Editing a nanobody against the exodeoxyribonuclease 7 small subunit

The target is the exodeoxyribonuclease 7 small subunit from Clostridium bornimense.

Target sequence: MKDFEKKSVALEQIVKNLEDENLTLDKAMKEYEKGVFLAKELMDMLDTAESKINVLTSQGEKKFIDEEEEL

Starting nanobody: QVQLVESGGGVVQPGRSLRLSCAASGSIDGIIIMGWYRQAPGKQRELVASIGSYSGITNYADSVKGRFTISRDNSKNTMYLQMNSLKPEDTAVYYCYALKELDDSGRYDDFDEYWGQGTQVTVSS

Predicted starting complex, target first:
Amino acid sequence: MKDFEKKSVALEQIVKNLEDENLTLDKAMKEYEKGVFLAKELMDMLDTAESKINVLTSQGEKKFIDEEEEL
Amino acid sequence: QVQLVESGGGVVQPGRSLRLSCAASGSIDGIIIMGWYRQAPGKQRELVASIGSYSGITNYADSVKGRFTISRDNSKNTMYLQMNSLKPEDTAVYYCYALKELDDSGRYDDFDEYWGQGTQVTVSS
Repeated sequence: MKDFEKKSVALEQIVKNLEDENLTLDKAMKEYEKGVFLAKELMDMLDTAESKINVLTSQGEKKFIDEEEEL
Repeated sequence: QVQLVESGGGVVQPGRSLRLSCAASGSIDGIIIMGWYRQAPGKQRELVASIGSYSGITNYADSVKGRFTISRDNSKNTMYLQMNSLKPEDTAVYYCYALKELDDSGRYDDFDEYWGQGTQVTVSS
């Protein structure tokens, strides 16, 4: 949760930096790739949270199956 | 830590080709950019070509477009620069470059730059 908010703020700053009219190609390339990376991390964090919710809703059935396999 | 090792530099005649290689090793997870910079005597270091690890987007300096091609072999963690139709103006030390995301969860917006030792390319008759 805390990392998500911090990464979101960093991504907003990158977008603002890319709107700078004085941006060099070198810096634009670097800021763009940093933004792509952070956006991917944020989407992965959301997918992980969704997966945890889905696992919790199915725990009754999965827990029964897992116990049989371990025994 | 990332180690970058260049190879393939040399002396060639104008119009010929060279292929530079850069092998990356160490803690290479989180590299978001690999690329090549060059520095000619008396000039500032300049971006030659780059490739985004996740985007796959390539960038080229105008002076090398259509002549140079950057590529990667992920199975070998190696990046290449194919340099065709070489000109005397391409004479420089070429540096392999990587930009890596820090693996520290408390420093979410910090990236480290890594540089190779450089390889000399000389285009001369």

All structures here are computer models, and the effects on binding are predicted from them rather than measured.

The first round makes two edits in the nanobody's CDR3 loop: Y to V at position 108 and D to G at position 109, numbering each chain sequentially. Y108 rests against the target's K6 and K7, while D109 has no lasting contact. Predicted affinity is higher, and this design becomes the reference, the running best on which new edits are made. V108 keeps both lysines and adds target D3, and G109 grazes target A10 and L38. Smaller residues may let the loop settle closer, though either edit could be responsible.

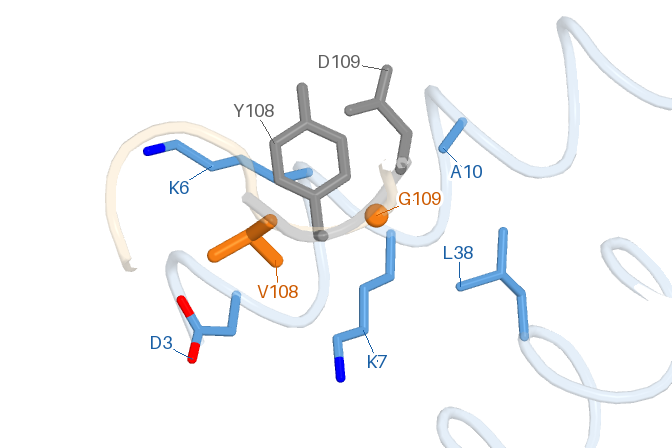
Y to V at 108 and D to G at 109 beside target D3, K6, K7, A10 and L38, with old side chains gray, new ones orange and target residues blue. Throughout, dashed lines are the polar contacts of just the one model drawn; the description keeps to bonds found in a majority of the models.

Round two changes I to A at position 32, Y to V at position 54 and D to R at position 103. I32 in CDR1 touches target E33, K34 and F37, Y54 in CDR2 touches F37, and D103 in CDR3 has no steady partner. The trio gives higher predicted affinity and is carried forward.

A32 keeps only F37, V54 spans target V36, F37 and K40, and R103 forms a salt bridge with target E41, although it also nears the positive K7. Elsewhere, binder I33 loses target M29 and binder V108 loses target K6. The salt bridge and wider hydrophobic contact plausibly outweigh those losses, but their shares cannot be separated.

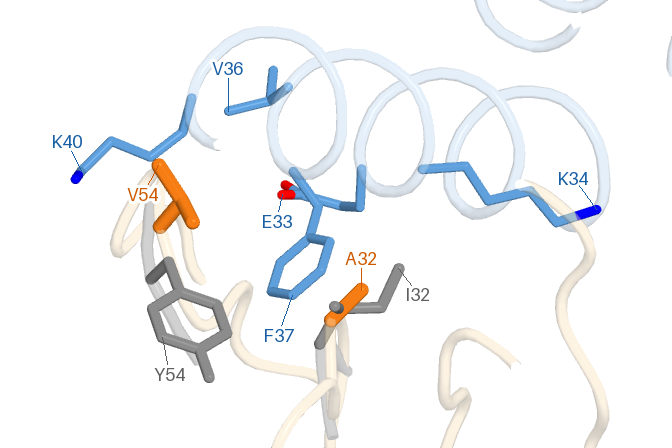
I to A at 32 and Y to V at 54, with target E33, K34, V36, F37 and K40.

Round three tries G to N at position 109, where the glycine lightly brushes target A10 and L38. Predicted affinity is far lower, so the reference stays. The variant has no reliably modelled pose, but the loop may need glycine's small size or backbone freedom here.

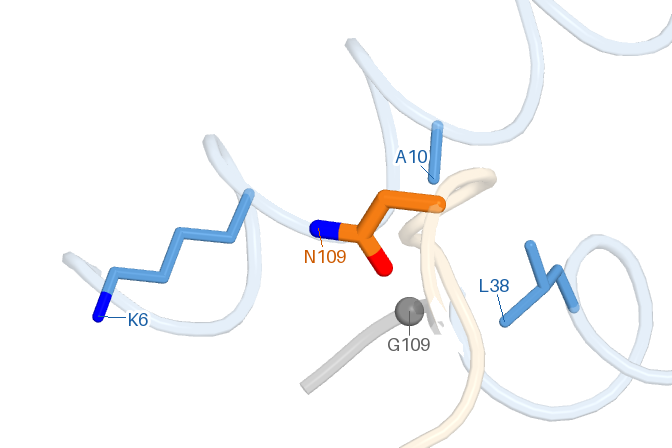
G to N at 109, laid onto the reference pose near target K6, A10 and L38.

Round four pairs S to K at position 55 with S to D at position 105. S55 in CDR2 hydrogen bonds to target E33, and S105 in CDR3 has a backbone hydrogen bond with target K6. The result is much lower predicted affinity, and both edits are dropped. No dependable pose emerges. Both new charges look complementary on paper, but a long lysine may not fit where serine makes a short bond, and the aspartate could also be at fault.

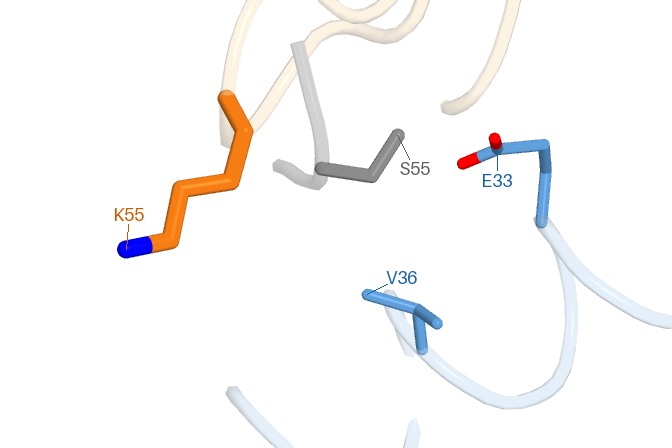
S to K at 55, placed on the reference pose beside target E33 and V36.

In round five the edit is K to V at position 100, a CDR3 residue with no steady hold on the target. Predicted affinity is higher, making this the new reference. The valine has no steady contact either, so contacts do not explain the gain. An effect on loop shape or charge is possible.

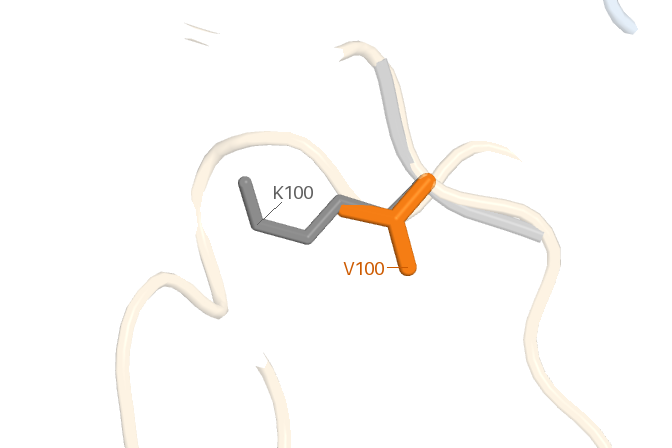
K to V at 100, with no target residue close enough to draw.

Round six changes S to R at position 105, which in the current reference has no persistent target contact. Predicted affinity is about the same, and the serine stays. The arginine also finds no partner, which probably explains the indifference.

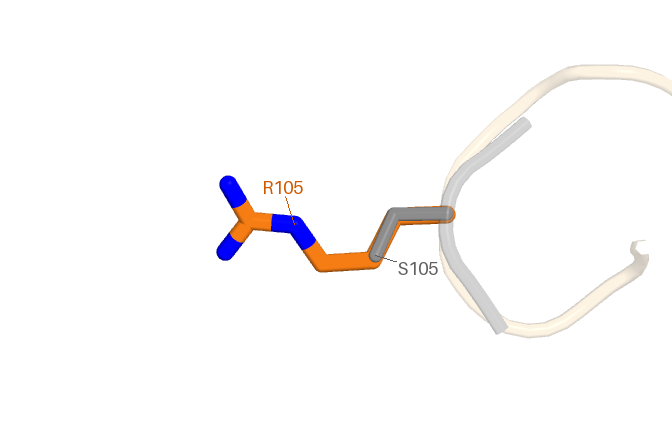
S to R at 105, with no target residue within drawing range.

Round seven makes the edit F to M at position 111, where the CDR3 ring lies against target K34, F37 and L38. With methionine, predicted affinity is far lower and the edit is discarded. The nanobody cannot be placed with confidence. Methionine is hydrophobic too, so this patch may depend on a flat, rigid ring.

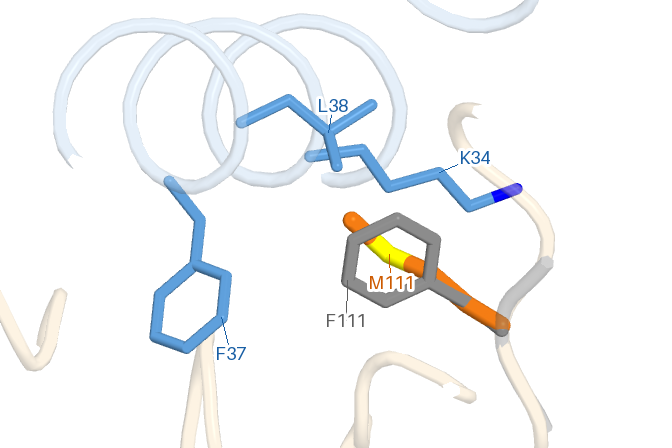
F to M at 111, overlaid on the reference pose with target K34, F37 and L38.

Round eight swaps I to L at position 57, a CDR2 residue leaning on target Y32. Predicted affinity is essentially unchanged, and the reference stands. Leucine meets the same tyrosine, suggesting that either branched shape covers it adequately.

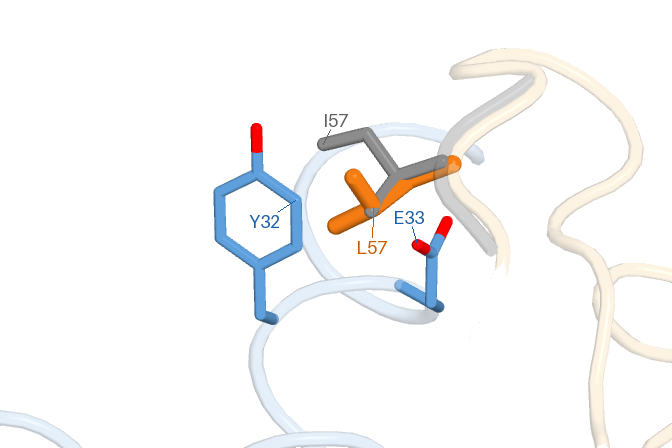
I to L at 57, next to target Y32 and E33.

Round nine combines S to A at position 50, I to L at position 57 and S to R at position 105. S50 in CDR2 only grazes target M29, I57 touches target Y32, and S105 has no regular partner. Predicted affinity stays about level, so none is kept. A50 and binder N59 now sit against M29, L57 retains Y32, R105 brushes target K6, and binder R103 is no longer close to target K7. These shifts look helpful but apparently amount to little.

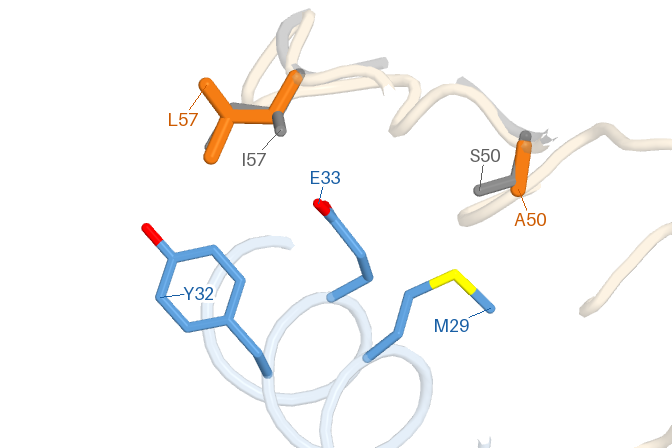
I to L at 57 and S to A at 50, with target M29, Y32 and E33.

Round ten uses just S to A at position 50 and I to L at position 57, replacing the residues that skim target M29 and rest on target Y32. There is no real change in predicted affinity, and the reference holds. The same contacts with M29 and Y32 appear, which suggests that R105 was neither helping nor hiding a gain.

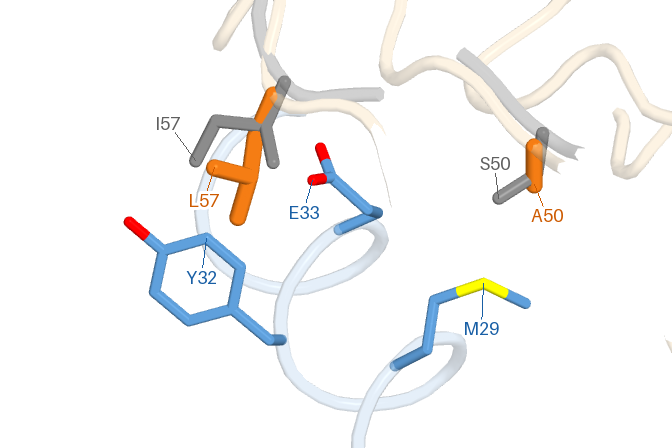
Target M29, Y32 and E33 around the edits S to A at 50 and I to L at 57.

Round eleven changes G to Y at position 30, S to P at position 55 and F to R at position 111. G30 in CDR1 just reaches target F37, S55 bonds to target E33, and F111 covers target K34, F37 and L38. Predicted affinity is far lower, and the set is dropped. With no trustworthy pose, the cause is uncertain, but proline removes a hydrogen-bonding hydroxyl and arginine would bring charge to a largely hydrophobic patch.

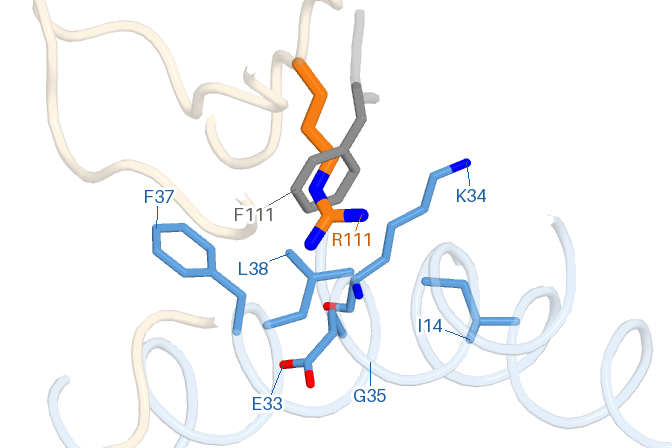
F to R at 111, laid onto the reference pose among target residues including K34, F37 and L38.

Round twelve isolates S to A at position 50, where the serine makes glancing contact with target M29. Predicted affinity roughly matches the reference, which is retained. A50 and binder N59 again meet M29, so closer contact with this methionine seems to bring little net benefit.

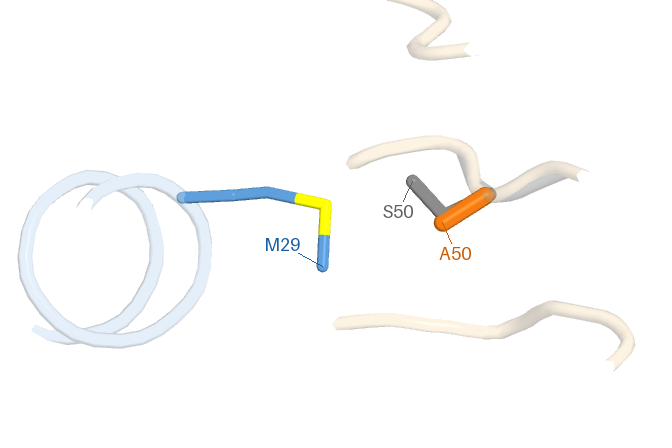
S to A at 50, beside target M29.

Round thirteen tries F to E at position 111, replacing the ring that sits on target K34, F37 and L38. Much lower predicted affinity follows, and phenylalanine stays. The model finds no convincing pose. Glutamate could in principle pair with K34, but burying a charge against F37 and L38 is likely costly.

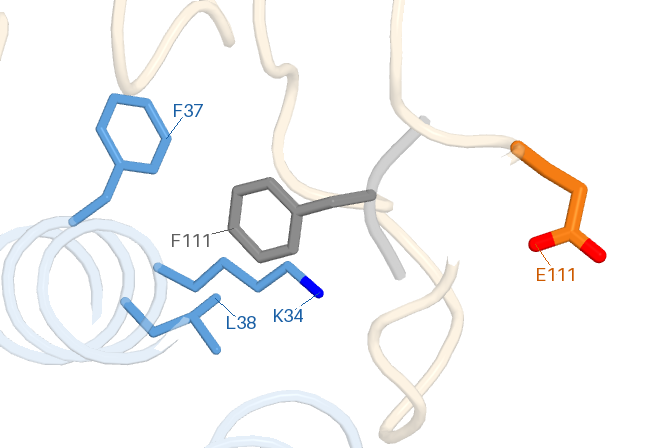
F to E at 111, set on the reference pose with target K34, F37 and L38.

Round fourteen makes three edits: G to Q at position 30, G to T at position 52 and L to S at position 99. G30 skims target F37, G52 in CDR2 skims target E33, and L99 in CDR3 presses on target K34. Predicted affinity comes out far lower, and the reference is unchanged. Q30 still only brushes F37, T52 rests against E33, and S99 scarcely reaches K34. Losing leucine's cover over the lysine's hydrocarbon stem is a plausible cause, though replacing either glycine could also strain a loop.

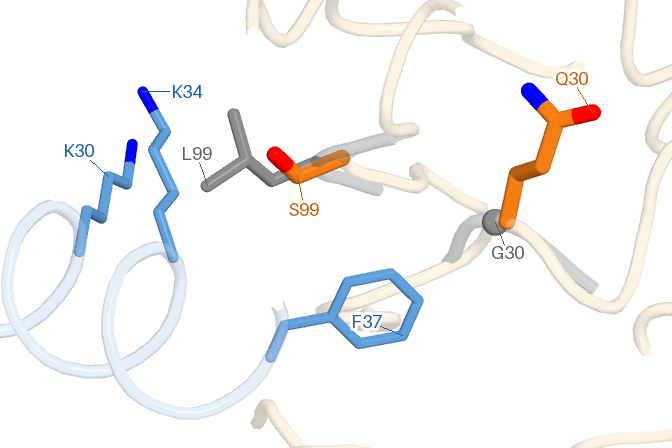
L to S at 99 and G to Q at 30, with target K30, K34 and F37.

Round fifteen changes A to N at position 32, G to S at position 52 and I to Y at position 57. On the target, A32 touches F37, G52 grazes E33 and I57 meets Y32. This variant has much lower predicted affinity and is set aside. It gives no reliable pose to inspect. All three edits add bulk, so crowding is possible, but no single one can be blamed.

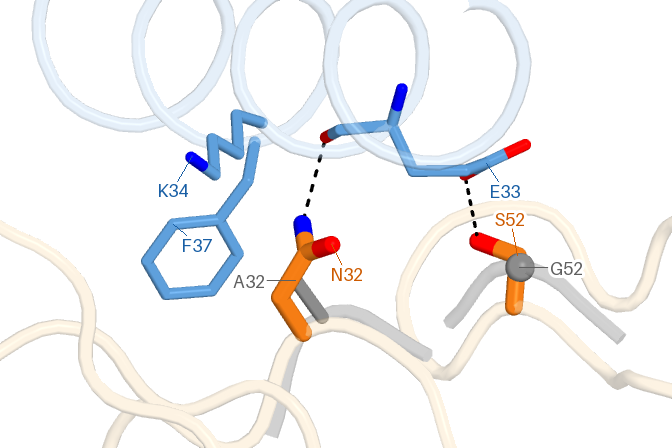
A to N at 32 and G to S at 52, overlaid on the reference pose with target E33, K34 and F37.

Round sixteen tests F to Q at position 111, again replacing the contact with target K34, F37 and L38. Predicted affinity is far lower, and the edit is not kept. Once more the pose is uncertain. Since glutamine is neutral, the loss of the aromatic ring is the simplest explanation for every result at this position.

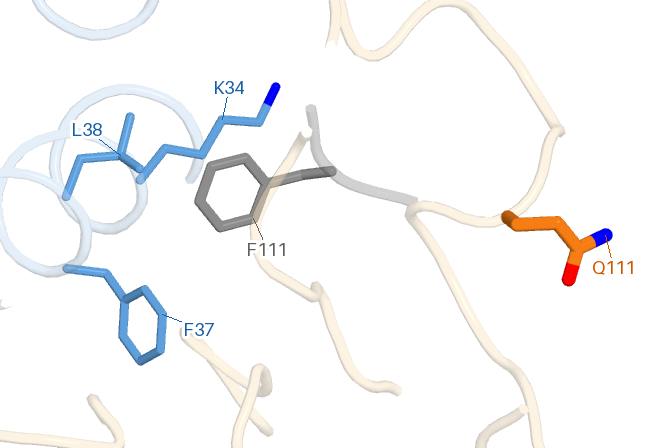
F to Q at 111, placed on the reference pose by target K34, F37 and L38.

The best design is therefore the reference from round five, carrying A32, V54, V100, R103, V108 and G109. Its predicted affinity is far higher than the starting nanobody's, and its interface is modelled with moderate confidence.

Final nanobody: QVQLVESGGGVVQPGRSLRLSCAASGSIDGIAIMGWYRQAPGKQRELVASIGSVSGITNYADSVKGRFTISRDNSKNTMYLQMNSLKPEDTAVYYCYALVELRDSGRVGDFDEYWGQGTQVTVSS

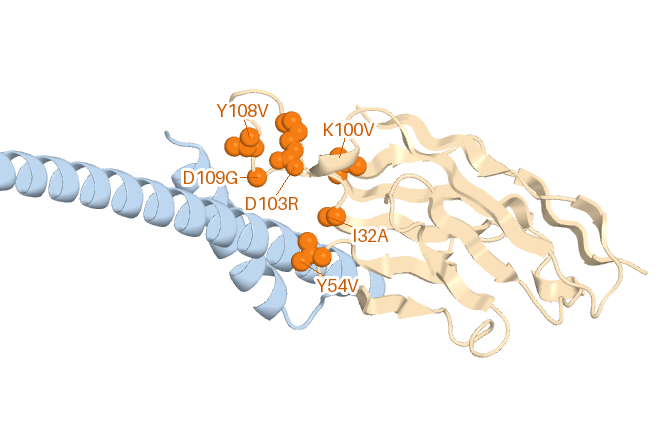
The final complex, with the target pale blue, the binder pale orange and side chains that differ from the start as orange spheres.

The predictions favor a binder that covers the helical patch around target K34, F37 and L38. The clearest preference is for phenylalanine at binder position 111, where methionine, glutamate and glutamine each give far lower predicted affinity. Nonpolar A32, V54 and L99 flank the same patch, while compact V108 and G109 lie toward target D3, K6, K7 and A10. Position 57 accepts either isoleucine or leucine against target Y32.

Around this core, the favored design pairs binder S55 with target E33, binder Y37 with target D26 and K30, and binder E101, R103 and E113 with target K7, E41 and K30 respectively, although none of these pairs is tested alone. Valine is preferred to lysine at binder position 100, while alanine at 50 and arginine at 105 make little difference. The predictions argue against removing the ring at 111 or putting asparagine at 109 and, more tentatively because those edits come in groups, against replacing S55, shrinking L99 or adding bulk at 30, 32 and 52.